# Nanobody mutants against 7,8-dihydroneopterin aldolase

The target is 7,8-dihydroneopterin aldolase from Acidobacteriota.

Target sequence: MDQVFIHRLETYCIVGVNPWEREVQQKVCLDIVMDCSTREAAADDDMAKAVDYRAVAKAVLDLVTNSRFYLVEALAEAVAKLILEVQPRVQAVTVTVSKPGAVRFAQEVGVRIRREREKPQ

Starting nanobody, numbered sequentially along the chain: QVQLVESGGGLVQAGGSLRLSCAASERTFRIKIMGWFRQAPGKEREFVAAINWDDGHTDYADSVKGRFTISRDNNKNTISLQMNSLKPEDTAVYYCAAPVQGSGGFYYDWDDHWGQGTQVTVSS

Backbone model:
């Protein structure tokens, strides 16, 4: 299936369980991959038939920047749910949430999840 | 061993200004964020301001936004807190603090380091 993606979307938020983490914002990075057909938008050269990645980025940044999750897993779930809610054309979303520089000798550590749209009854 | 040493506290009249400084010892390569907390007598310690060492991103408590400015000097391993428009409610011991990653490098291997504190007293 075709994909629309947003790479390295960065912001700051409260995330983590340690006492310092509850007080001070930490940098997080998001990679978002949205499974959807691009054929219909391309056939008519029609923005209304495309996944609006600018609207997705804006909505995700607003959610994440204002969030205070304890776990990056919970943050990733909230982001995936939001994307599926605001972009009906997206059939599945893969969300990676990472903390750059959080582990010595690693560029980043994080979680990657995939969530598919629930099929109708 | 990371040591944090505050300076610049004192007595000032309401509406006045003070500038606090905090020097970090060796091993600054493990410090990612530094900041200021304060504690008034009989109160819980509260967050004031923090700065990300790598990119300079700042974060402030609502009570000090617009009045306090945190800055860094990577060459001297120091952060500063410029405190303007001081109020009696700002009276507290101000602590410099940093979460320092342990030498093992694991994601949750943080060890918070605190300075001794410097007294700020704002008289009316």

All structures and binding effects described here come from computation rather than experiment.

## 1. Asn52Val, His57Asn and Ala98His

The first mutant combines Asn52Val and His57Asn in the nanobody's CDR2 with Ala98His in CDR3. Asn52 grazes the target's Tyr12, while His57 rests against that ring and hydrogen-bonds to target Gln25. Ala98 lies at the edge of target Trp20.

Predicted affinity is lower than for the starting design, and the swaps are dropped. The mutant has no reliable modelled placement, so its contacts cannot be read. Losing the histidine ring beside Tyr12 may matter, but the three effects cannot be separated.

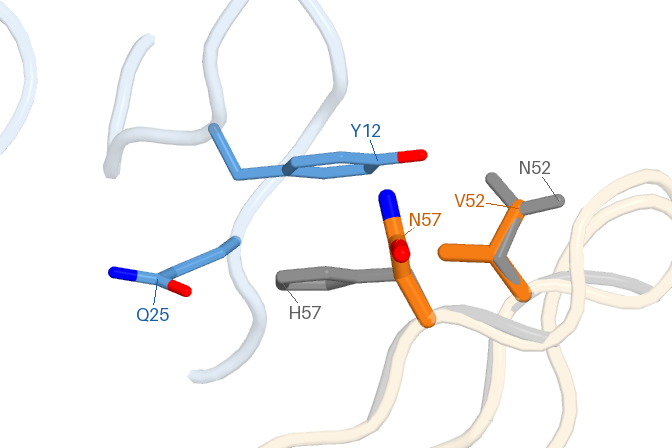
His57Asn and Asn52Val near target Tyr12 and Gln25, with the mutant laid onto the earlier pose; old side chains are gray, new ones orange and target residues blue. In every panel, a dashed line is a polar contact in that particular model; only those that persist from model to model count as bonds in the text.

## 2. Ser103Arg

Ser103, in CDR3, makes only glancing contact with the target's Arg104. Here it alone is changed, to arginine.

The swap is predicted to diminish binding, so the serine stays. The model no longer settles on a trustworthy complex. A long, positive side chain next to a target arginine could bring both crowding and repulsion, though that is only an inference.

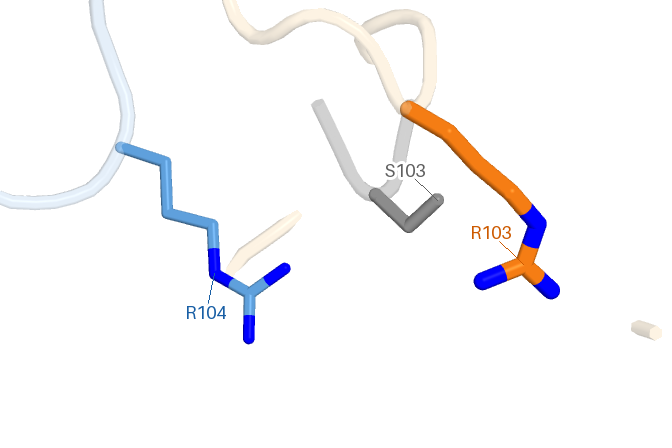
Ser103Arg in the nanobody, shown with target Arg104.

## 3. Pro99Asp, Gly105Ala and Phe106Tyr

All three swaps fall in CDR3. The nanobody's Pro99 lies against target Trp20, Gly105 brushes target Val103 and Arg104, and Phe106 just reaches the same valine.

The calculation disfavors the combination, leaving the starting design in front. How this mutant would dock is uncertain. Aspartate is a poor chemical match for the largely nonpolar tryptophan ring, but restricting the loop by replacing its glycine, or adding the tyrosine hydroxyl, could also contribute.

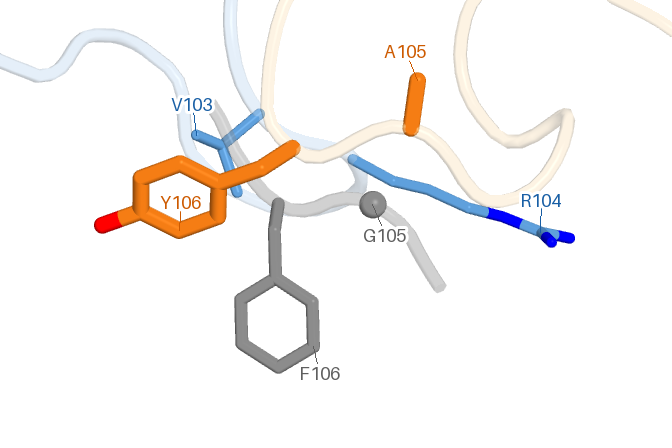
Phe106Tyr and Gly105Ala beside target Val103 and Arg104.

## 4. Asp55Leu

Asp55 in CDR2 forms a hydrogen bond with Tyr12, on a strand of the target. Leucine is of broadly similar size but wholly nonpolar.

This swap is expected to reduce affinity and is not kept. No dependable binding geometry emerges. Leucine's side chain cannot accept a hydrogen bond, which suggests that this spot needs the polar chemistry of the carboxylate.

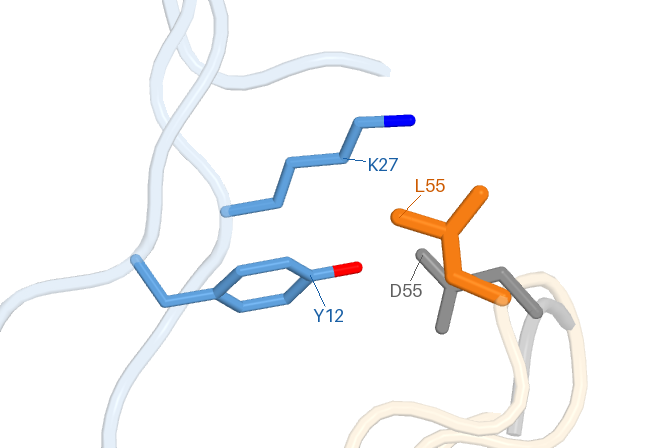
Asp55Leu with target Tyr12 and Lys27, the mutant overlaid on the earlier pose.

## 5. Pro99Val

This mutant changes only the CDR3 proline that sits against Trp20, a helical residue of the target.

Pro99Val is predicted to boost binding, and the mutant becomes the best design so far. Valine keeps the contact with Trp20, and the nanobody shifts on the target. In the new pose, its Phe37 and Ala97 leave Trp20, and its Ala50 leaves target Val24. Those losses do not explain a gain. Perhaps valine preserves a compact nonpolar surface while freeing the backbone from the proline ring, letting the loop seat more comfortably.

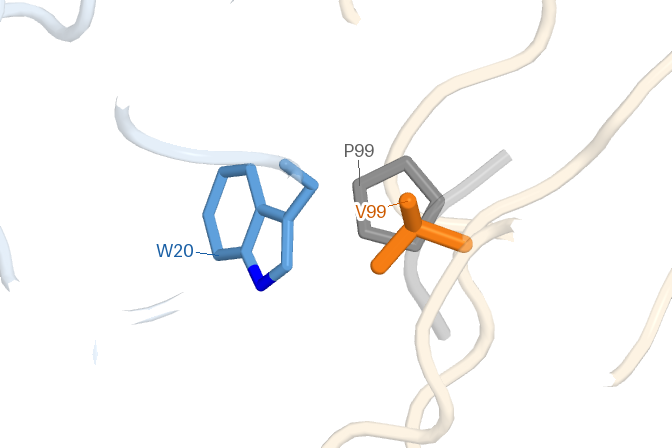
Pro99Val next to target Trp20.

## 6. Asp59Tyr

With Val99 in place, the CDR2 residue Asp59 lies against the target's Gln25. The swap replaces a short acid with a large aromatic ring.

Predicted affinity is far lower than for the best design so far, and Asp59 is retained. The calculation cannot place the mutant with any confidence. The ring may be too bulky for the space by Gln25, and the loss of negative charge may add to the cost.

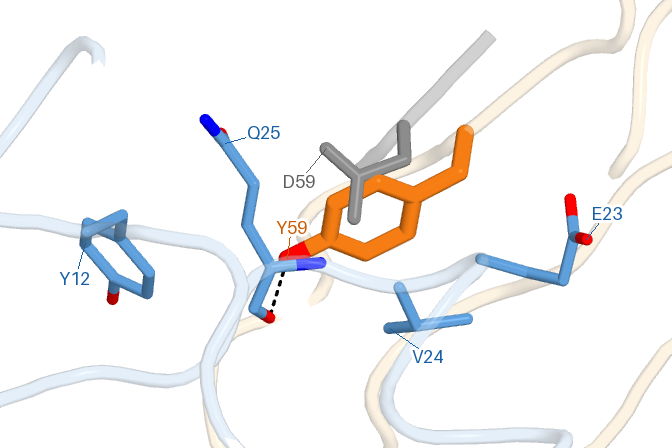
Asp59Tyr among target Tyr12, Glu23, Val24 and Gln25.

## 7. Asp55Ala

The nanobody's Asp55 still hydrogen-bonds to target Tyr12 in the Val99 design. Alanine trims it to a methyl group.

The calculation strongly disfavors this mutant, so it is set aside. Once again the docking is unresolved. Since a small nonpolar residue fares poorly here, as the larger leucine did, the missing carboxylate is a likelier cause than crowding.

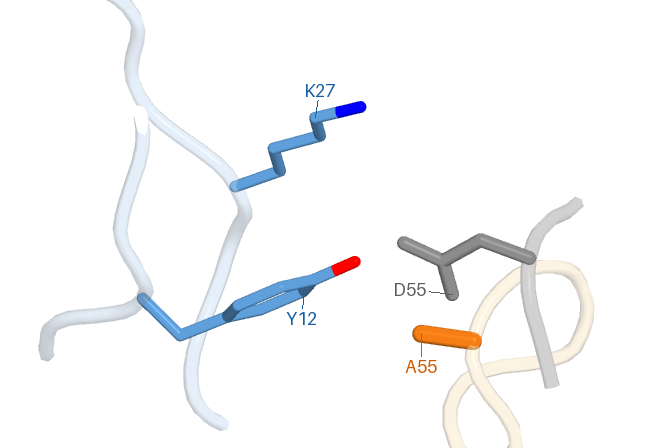
Asp55Ala, shown with target Tyr12 and Lys27.

## 8. Phe29Tyr, Lys32Tyr and Gln101Arg

Two swaps are in CDR1, where Phe29 has no steady contact with the target and Lys32 lies along target Trp20. The third is in CDR3, where the nanobody's Gln101 now rests against target Arg104.

Together they are expected to enhance affinity greatly, and all three join Val99 in the best design so far. Tyr32 keeps the Trp20 contact, extends to target Gln26, Gly101 and Ala102, and hydrogen-bonds to Gln26. Arg101 stays against Arg104 and forms a hydrogen bond to the backbone of target Gly101. Tyr29 only skims Arg104, while the neighboring nanobody residue Arg30 comes into contact with it.

Tyrosine plausibly suits position 32 because its ring covers a broad surface and its hydroxyl can pair with a polar group. The arginine's reach may likewise help it find the target backbone despite the like charge nearby. No single swap can be given the credit.

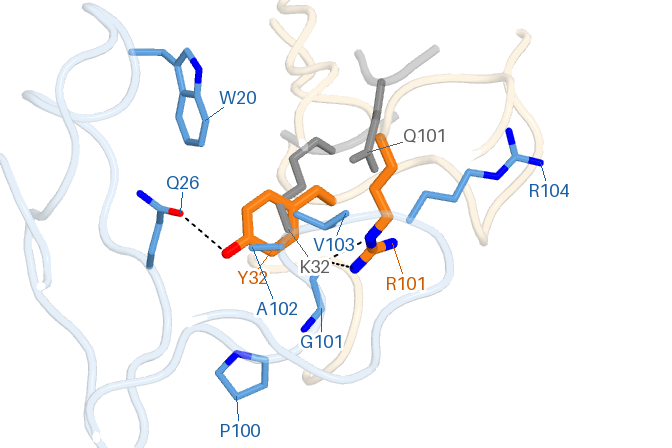
Lys32Tyr and Gln101Arg with target Trp20, Gln26 and the stretch from Pro100 to Arg104.

## 9. Arg30Lys, Asp55Thr and Val99Ile

This mutant has one swap in each CDR. Arg30 lies against target Arg104, bringing two positive charges close together. Asp55 now makes a salt bridge with target Lys27 as well as its hydrogen bond to Tyr12, and Val99 contacts target Trp20.

The set is predicted to diminish binding sharply, and none of it is carried forward. There is no credible pose to inspect. Asp55Thr is the leading suspect, because threonine cannot form the salt bridge and both earlier replacements of this aspartate were disfavored on their own. The lysine and isoleucine cannot be judged separately.

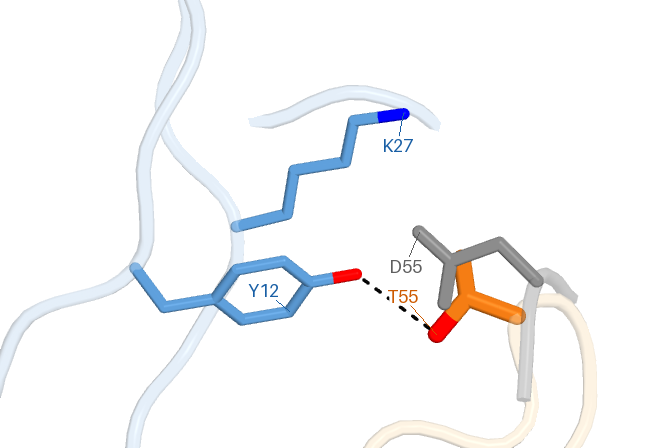
Asp55Thr near target Tyr12 and Lys27.

## 10. Tyr32Phe, Val99Thr and Asp112Leu

The nanobody's Tyr32 touches target Trp20, Gln26, Gly101 and Ala102, with a hydrogen bond to Gln26. Val99 sits against Trp20, and Asp112, late in CDR3, has no lasting contact with the target.

Predicted affinity is much lower, so the design from mutant 8 stands. Phe32 keeps Trp20 and Gly101 but loses Ala102 and all interaction with Gln26. Elsewhere, Arg30 leaves target Arg104, and His57 loses its hydrogen bond to target Gln25. Trp20 actually gains partners: Thr99 stays against it, Leu112 and Ile33 join in, and the nanobody's Trp110 makes a backbone hydrogen bond to it.

Removing the tyrosine hydroxyl, or putting a polar threonine beside the tryptophan, may outweigh those additions. This mutant cannot distinguish the two explanations.

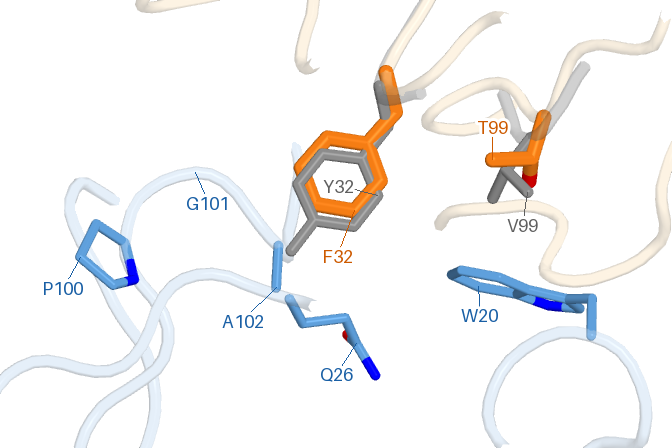
Tyr32Phe and Val99Thr with target Trp20, Gln26, Pro100, Gly101 and Ala102.

## 11. Asp112Met

Here the only change is at the nanobody's Asp112, which has no steady partner on the target. Methionine is longer, flexible and uncharged.

The calculation favors this swap, and Met112 is added to the best design so far. It reaches target Trp20, Ile33 gains contact with the same residue, and Trp110 forms a backbone hydrogen bond to it. A nonpolar side chain probably helps enclose the tryptophan where an acid offered little. Leu112 came with the same added contacts, which hints that the penalty in mutant 10 arose from its other swaps.

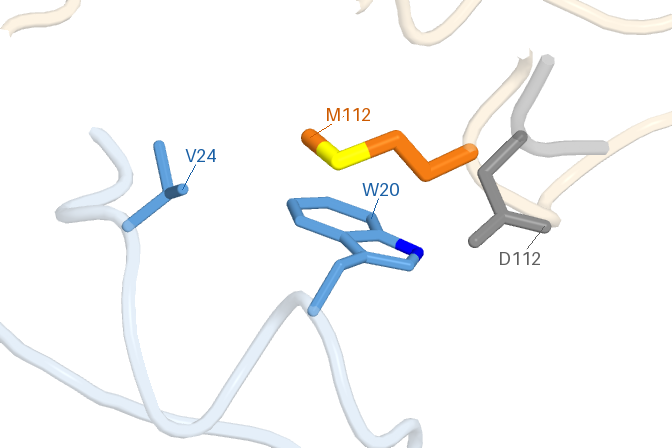
Asp112Met beside target Trp20 and Val24.

## 12. Tyr29Ser

In the Met112 design, the CDR1 residue Tyr29 leans on target Arg104 and hydrogen-bonds to it. Serine retains a hydroxyl but lacks the ring and its reach.

Predicted affinity is essentially unchanged, and Tyr29 stays. Ser29 makes no steady target contact, and Ile33 loses Trp20, while Trp110 picks up target Val103. Either the interaction with Arg104 is worth little or the rearrangement compensates. A convincing contact in a model need not be an essential one.

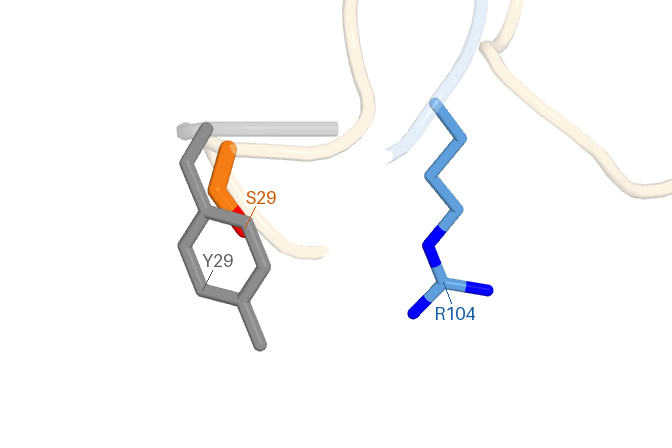
Tyr29Ser, shown with target Arg104.

## 13. Asp59Asn

Asp59 in CDR2 still rests against target Gln25. Asparagine has nearly the same shape but no charge.

The swap is expected to reduce affinity and is discarded. Asn59 keeps the Gln25 contact, and the nanobody's Ala50 regains target Val24, so the contacts do not account for the decline. Both asparagine and tyrosine remove the negative charge, suggesting that it matters here, with tyrosine's bulk perhaps explaining its larger penalty.

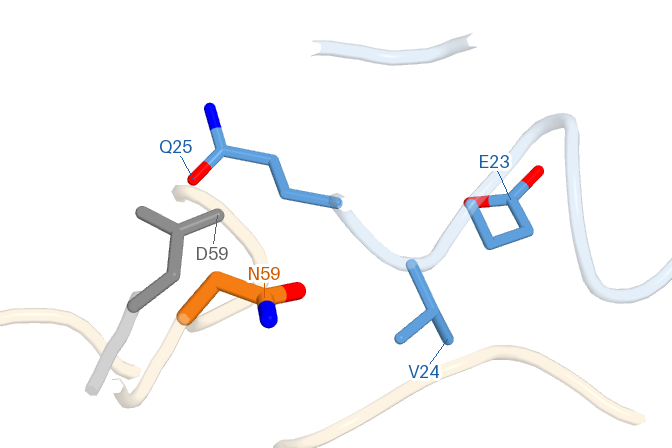
Asp59Asn alongside target Glu23, Val24 and Gln25.

## 14. Ser103Thr

The nanobody's Ser103 remains at the fringe of target Arg104. Threonine adds a methyl group.

The calculation has no real preference, so the serine is retained. Thr103 merely brushes the target's Val103 instead. This peripheral position seems to accept either small, neutral residue, in contrast to the arginine tried earlier.

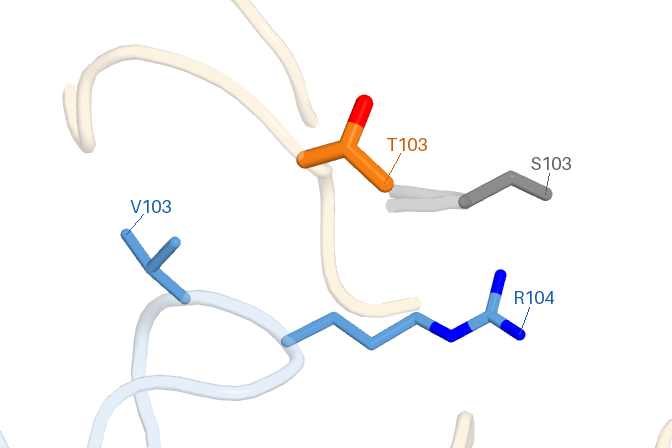
Ser103Thr near target Val103 and Arg104, with the old nanobody laid onto the new pose.

## 15. Tyr29Leu, His57Tyr and Asp111Ser

Tyr29 in CDR1 contacts and hydrogen-bonds to target Arg104, and His57 in CDR2 lies against target Tyr12. Asp111 in CDR3 lightly touches target Asn18 and Trp20.

This combination is predicted to diminish binding and is not adopted. Tyr57 keeps the Tyr12 contact and adds a hydrogen bond to target Gln25, but neither Leu29 nor Ser111 holds a steady contact. Trp20 loses both its contact with Ile33 and its hydrogen bond to the Trp110 backbone. Since Tyr29Ser also gave up the Arg104 and Ile33 contacts without a penalty, disturbance around Trp110 is a plausible cause, though no swap is isolated.

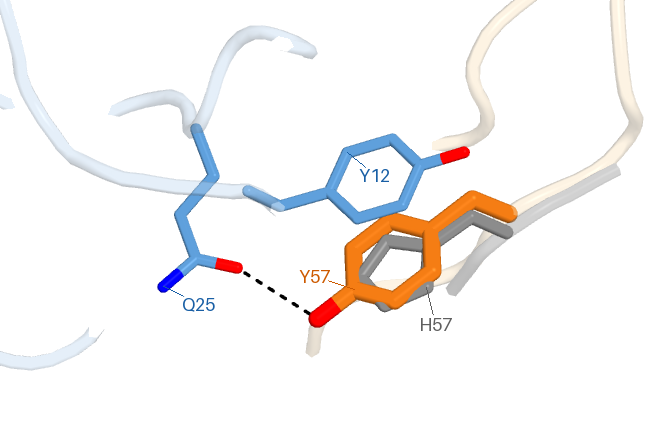
His57Tyr with target Tyr12 and Gln25.

## What this target wants from a binder

The best design overall is mutant 11, carrying Phe29Tyr, Lys32Tyr, Pro99Val, Gln101Arg and Asp112Met. Its predicted affinity is far higher than that of the starting nanobody, and its interface is modelled with confidence.

Final sequence: QVQLVESGGGLVQAGGSLRLSCAASERTYRIYIMGWFRQAPGKEREFVAAINWDDGHTDYADSVKGRFTISRDNNKNTISLQMNSLKPEDTAVYYCAAVVRGSGGFYYDWDMHWGQGTQVTVSS

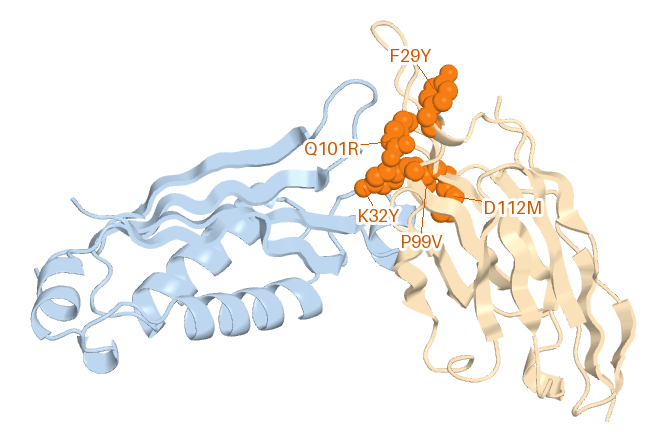
The final complex, with the target pale blue, the nanobody pale orange and the side chains that differ from the start as orange spheres.

Above all, the predictions favor nonpolar and aromatic side chains around target Trp20, supplied by the nanobody's Tyr32, Ile33, Val99, Trp110 and Met112. Valine at 99 and methionine at 112 each help as single swaps. Trp110 also hydrogen-bonds to target Glu21, and framework residues Phe37 and Phe47 cover the adjoining Val24.

Around this core, the favored contacts are more polar. Tyrosine at 32 bonds to target Gln26, and arginine at 101 reaches the backbone of target Gly101, although both were gained as part of a group. In CDR2, the calculation prefers aspartate at 55, facing target Tyr12 and Lys27, and at 59, beside target Gln25. Asn52 and His57 also lie against Tyr12.

The predictions argue against removing either aspartate or placing arginine at nanobody position 103. Less directly, they caution against polar residues at 99 and against losing the Tyr32 hydroxyl. There is more freedom at the rim, where serine at 29 or threonine at 103 leaves predicted binding about the same.